# Tuning a minibinder against a bacterial DUF3791 domain-containing protein

Target sequence, possibly one domain of the full protein: MMTDEKIKNSSELEFAVFCIENVAAKLGVDAERVYQAFTEQSDILNGYIVPEYEVLHTQSREYIVDDLLDLMKERGVEV

Starting binder, 78 residues: NNMSEELRKEAAKLIRAIQKLTGKEDPERFERFLEEAKKDPDAFLQKGIAYYYVGKIMGMDPELIDELKEAVERFAAQ

Backbone model:
Amino acid sequence: MMTDEKIKNSSELEFAVFCIENVAAKLGVDAERVYQAFTEQSDILNGYIVPEYEVLHTQSREYIVDDLLDLMKERGVEV
Amino acid sequence: NNMSEELRKEAAKLIRAIQKLTGKEDPERFERFLEEAKKDPDAFLQKGIAYYYVGKIMGMDPELIDELKEAVERFAAQ
Repeated sequence: MMTDEKIKNSSELEFAVFCIENVAAKLGVDAERVYQAFTEQSDILNGYIVPEYEVLHTQSREYIVDDLLDLMKERGVEV
Repeated sequence: NNMSEELRKEAAKLIRAIQKLTGKEDPERFERFLEEAKKDPDAFLQKGIAYYYVGKIMGMDPELIDELKEAVERFAAQ
């Protein structure tokens, strides 16, 4: 039986995967490289994507990807 | 793009591992993922890798994470 916390975690997992796969596709790099950029080179995954899920997930794919690319640039993250 | 029988079998295993992890086990989602894997196997592999890494850092069920890892590796080997 899933708890409310598990339901939110599953939705956040799906959204995080969506972000990583679409940024990776946009940049033409492996998903591992984007995952490392979001978790090792920066705090984008846990500091932005997850906390802002409720607002970000309502936006278009194009908006989300462009927003993340802008944020990566602002924080000097390279892939 | 024709999908070999071996690639289809490993794609199905990867899809089932993703569905078990997320708890979203419906036939329409399975078919959409299978079409994605058929259309662009390399992109679908990247999706599987992303599920593995994110699921692992979020502390999800280790048995499901191990199953997903093996399915990703077998799909990648095709």

The site on this DUF3791 protein is mostly helical. It combines nonpolar side chains, including target L13, A16, V17 and Y35, with the acidic target residues E14, E21, D30 and E32. The binder meets it chiefly through helix 3, with further contacts from helices 1 and 2 and a loop.

All structures and binding effects described here are computed, not measured. Each variant is made from, and compared with, the best design so far, called the working design. Target residues are labeled as such, and all others belong to the binder.

## 1. D42Y

D42, in helix 3, has no steady contact with the target. D42Y is predicted to leave the binder binding more tightly. The tyrosine rests against target D30 and hydrogen bonds to it. The gain plausibly comes from a longer side chain that can donate a hydrogen bond to this acid. D42Y enters the working design.

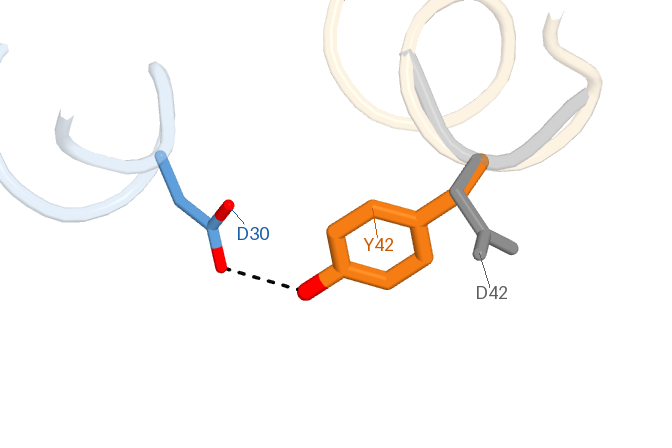
D42Y beside target D30, with the old binder laid onto the new pose, the old side chain gray, the new one orange and the target residue blue. Here and below, any dashes link polar atoms that lie close in one sampled model; the discussion ignores those that don't recur across predictions.

## 2. K56R

K56 also lies in helix 3 without a lasting target contact. Under K56R, predicted affinity goes down. Arginine finds no partner either, while Y42 no longer rests against target D30 and Q46 loses a hydrogen bond to the backbone of target E32. Any effect seems indirect, and K56 stays.

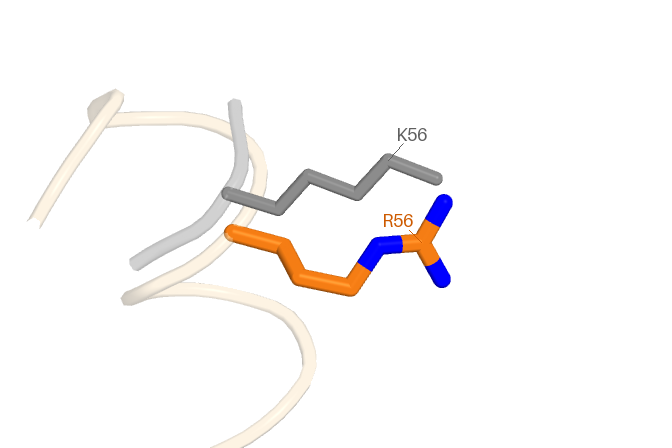
K56R, with no target residue close enough to be drawn.

## 3. R29K

R29, in helix 2, forms a salt bridge with target E14. With R29K, the modeled binder ends up binding worse. Lysine keeps the bridge, but Y42 and Q46 lose the same contacts as in the previous variant. Arginine's broad guanidinium group may hold the glutamate in a better geometry than lysine's amine does. R29 is retained.

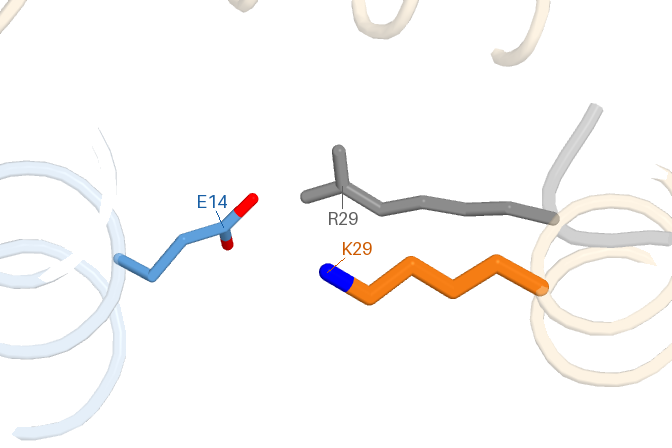
R29K beside target E14.

## 4. Y42K

Y42 leans on target D30 and shares a hydrogen bond with it. Y42K is expected to leave the binder binding less tightly. Despite its complementary charge, lysine makes no persistent contact. A rigid ring probably presents a donor to this loop more reliably than a flexible chain does, and Y42 remains.

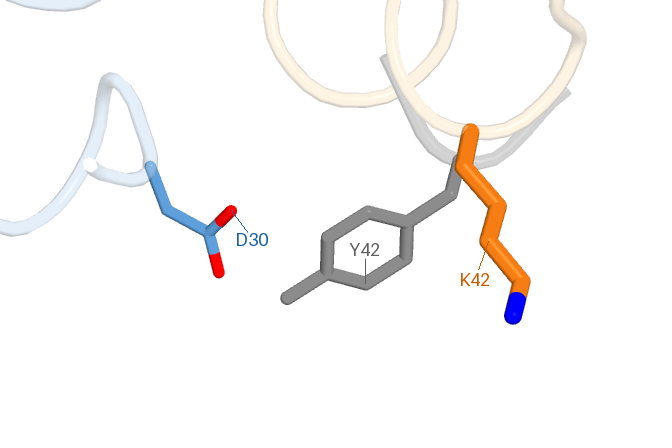
Y42K beside target D30.

## 5. Q46K

Q46, in helix 3, touches target D30 and hydrogen bonds to the backbone of target A31 and E32. Under Q46K, computed affinity falls sharply. Lysine forms a salt bridge with target D30, but the backbone bonds vanish, Y42 lets go of that same aspartate, and A50 parts from target V17.

Glutamine's amide can both accept and donate hydrogen bonds, whereas lysine's amine only donates, which may explain the poor fit to this backbone. Lysine may also compete with Y42 for its partner. Q46 is kept.

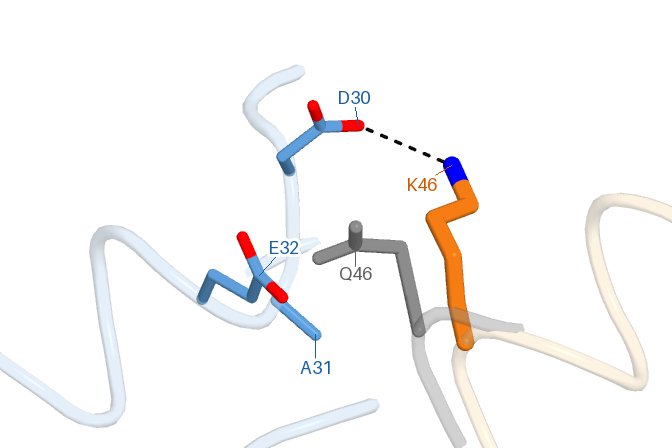
Q46K with target D30, A31 and E32.

## 6. M60F

M60, in the loop after helix 3, lies against target N9 and L13. With M60F, the binder ends up binding better in the prediction. Phenylalanine keeps both neighbors and adds target S10, and I57 comes into contact with target Y35, although Y42 and Q46 each give up an interaction. A broad ring likely covers this end of the target helix better than methionine does. M60F is carried forward.

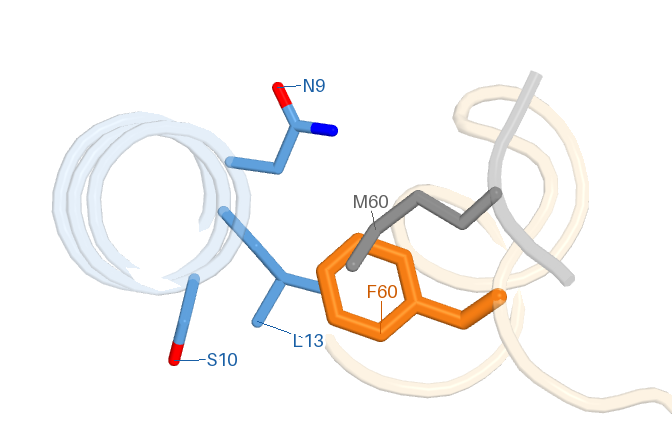
M60F with target N9, S10 and L13.

## 7. Y51R

Y51, in helix 3, spans target L13, E14 and V17 and hydrogen bonds to the glutamate. Y51R is predicted to leave the binder binding far less tightly. The binder can no longer be placed reliably on the target, so there are no new contacts to interpret. One possibility is that a charged group is poorly tolerated beside nonpolar target L13 and V17, even with an acid nearby. Y51 stays.

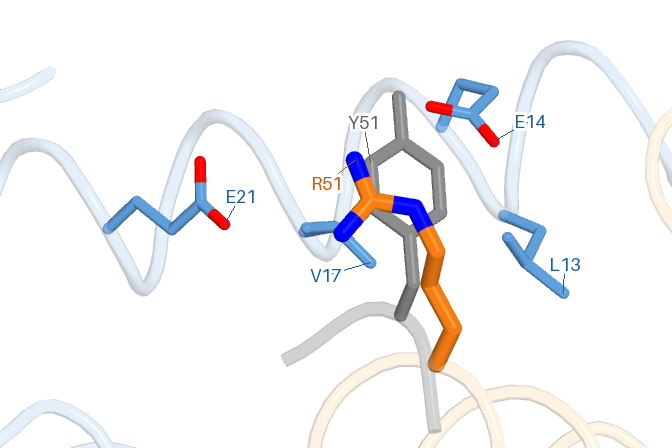
Y51R with target L13, E14, V17 and E21.

## 8. K47M

K47, in helix 3, lies along target E21 and forms a salt bridge with it. Under K47M, modeled affinity goes down. Methionine still touches the glutamate but cannot pair with its charge, and A50, V54 and I57 lose contact with target V17, A16 and Y35, respectively. The bridge may help seat the whole helix. K47 is retained.

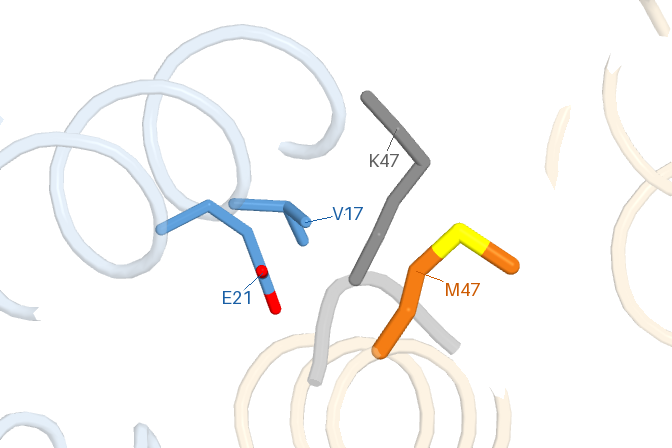
K47M with target V17 and E21.

## 9. Y53W

Y53, in helix 3, contacts target E32 and Y35 and hydrogen bonds to the former. As for Y53W, the binder is predicted to bind about as well as before. Tryptophan keeps both neighbors and reaches target A31, but the hydrogen bond goes, as does the contact between I57 and target Y35. Added surface may offset these losses. The working design keeps Y53.

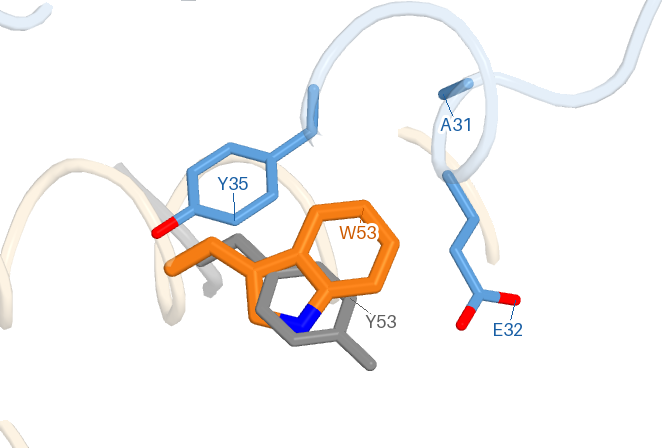
Y53W with target A31, E32 and Y35.

## 10. Y51A

Y51 still covers target L13, E14 and V17, with its hydrogen bond intact. Y51A is expected to leave the binder binding about as tightly. Alanine only grazes target V17, while K24 comes against target E14 and I57 leaves target T39. The ring thus appears dispensable, which suggests that Y51R suffers from introducing arginine more than from removing tyrosine. The change is not adopted.

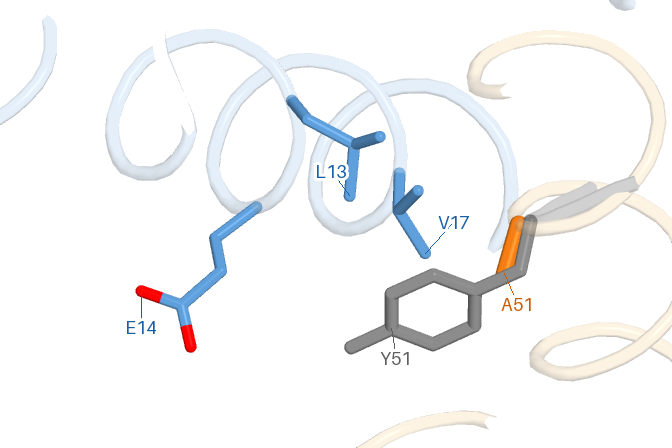
Y51A with target L13, E14 and V17.

## 11. R8L

R8, in helix 1, does not engage the target. Under R8L, predicted affinity holds steady. Leucine makes no stable contact either, and the other contacts are unaltered, as is reasonable for a position outside the interface. R8 remains.

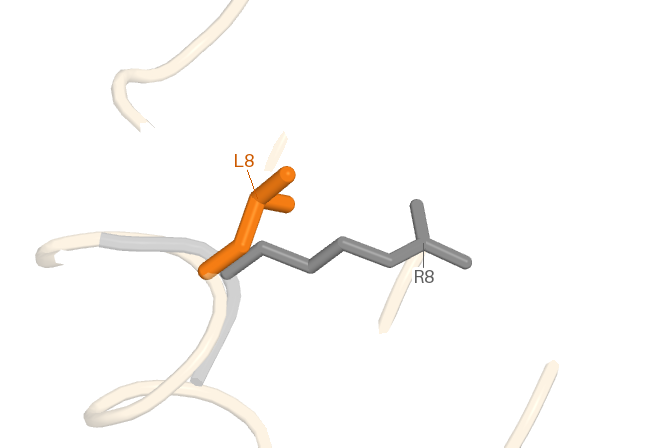
R8L, with no target residue near enough to be shown.

## 12. I57H

I57, in helix 3, sits against target Y35 and T39. With I57H, the modeled binder ends up binding better. Histidine preserves those contacts, extends to target L45 and N46, and hydrogen bonds to target Y35 and N46. This partly polar patch probably suits a ring that offers both a flat surface and hydrogen-bonding nitrogens. I57H joins the working design.

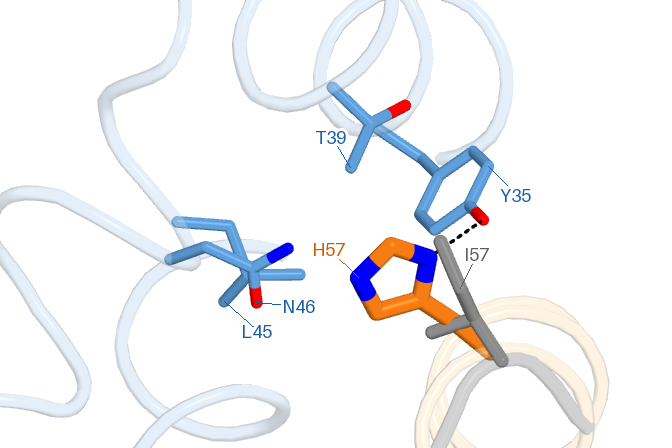
I57H with target Y35, T39, L45 and N46.

## 13. T22I

T22, in helix 1, hydrogen bonds through its backbone to target S10. T22I is predicted to leave the binder binding about as tightly. The bond survives, presumably because it needs no particular side chain. Isoleucine touches target E14 and K24 forms a salt bridge with that acid, but Y51 releases it and V54 leaves target A16. Gains and losses seem to cancel, and T22 is kept.

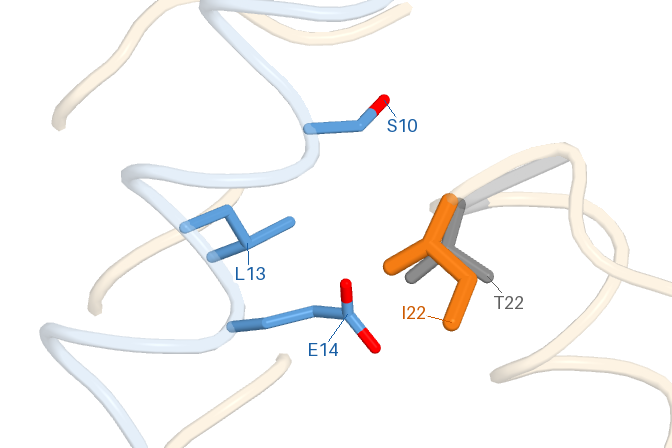
T22I with target S10, L13 and E14.

## 14. V54Y

V54, in helix 3, nestles among target L13, A16 and V17. Under V54Y, computed affinity drops steeply. Tyrosine leaves target V17, reaches target L45 and V50, and hydrogen bonds to target N46. Meanwhile, H57 loses its hydrogen bond to target Y35 and its contacts with target T39 and L45. The large ring likely crowds the histidine out of position. V54 stays.

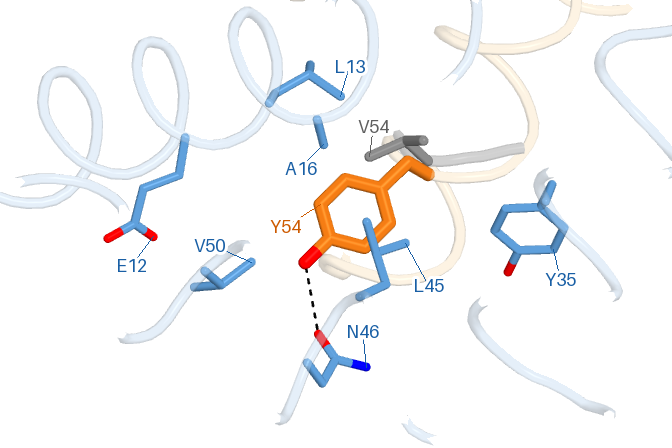
V54Y with target L13, A16, Y35, L45, N46 and V50.

## 15. F60Y

F60 rests on target N9, S10 and L13. As for F60Y, the binder ends up binding about as well as before in the model. Tyrosine stays against target L13 and trades the other packing contacts for hydrogen bonds to the backbone of target N9 and S10. Either aromatic ring appears to serve this loop position, and F60 is retained.

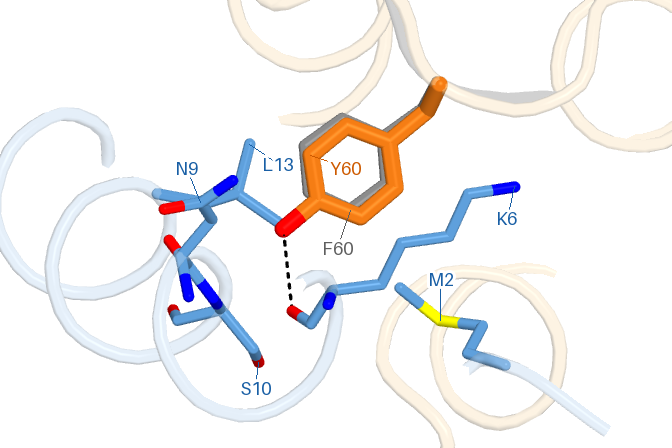
F60Y with target M2, K6, N9, S10 and L13.

## 16. V54A

V54 again starts in contact with target L13, A16 and V17. V54A is expected to leave the binder binding about as tightly. Alanine only brushes these residues and target I20 and Y35, while I49 meets target A31. Taken with V54Y, this suggests that the position tolerates lost volume much better than added bulk. The working design is unchanged.

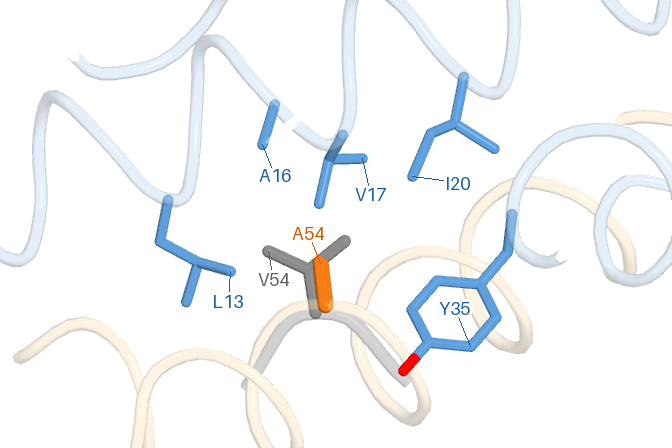
V54A with target L13, A16, V17, I20 and Y35.

## The resulting design

The best design overall carries D42Y+I57H+M60F. It is predicted to bind far better than the starting binder, and its interface is modeled with confidence.

Final sequence: NNMSEELRKEAAKLIRAIQKLTGKEDPERFERFLEEAKKDPYAFLQKGIAYYYVGKHMGFDPELIDELKEAVERFAAQ

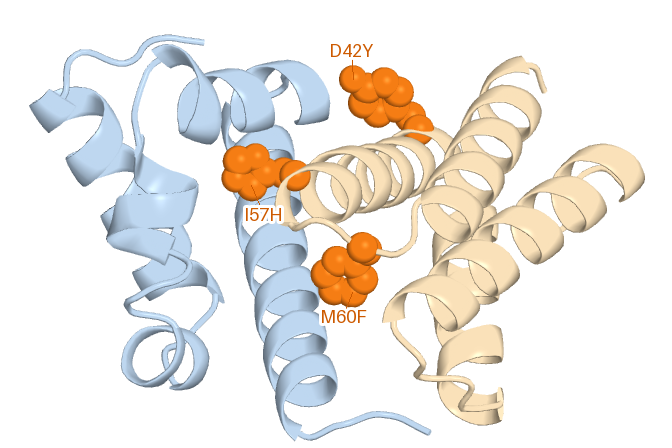
The whole final complex, with the target pale blue, the binder pale orange and the side chains that differ from the start as orange spheres.

## What this target wants from a binder

The predictions favor a helix that lays A50, V54 and M58 over the nonpolar strip formed by target L13, A16, V17 and I20. Position 54 does best with a small side chain, valine or alanine. Nearby, they favor histidine at 57, hydrogen bonding to target Y35 and N46, and an aromatic ring at 60 against target L13.

Among the polar contacts, they favor tyrosine at 42 for target D30, glutamine at 46 for the backbone of target A31, and salt bridges from R29 to target E14 and from K47 to target E21. There is more latitude at 51, which accepts tyrosine or alanine, and at 53, which accepts tyrosine or tryptophan.

The largest predicted penalties come from tyrosine's bulk at 54, lysine at 46 and arginine at 51, with lesser ones for lysine at 29 or 42, methionine at 47 and arginine at 56. Although the site is acidic, the predictions favor keeping its existing salt bridges and neutral hydrogen-bonding partners over adding positive charge at 42, 46 or 51.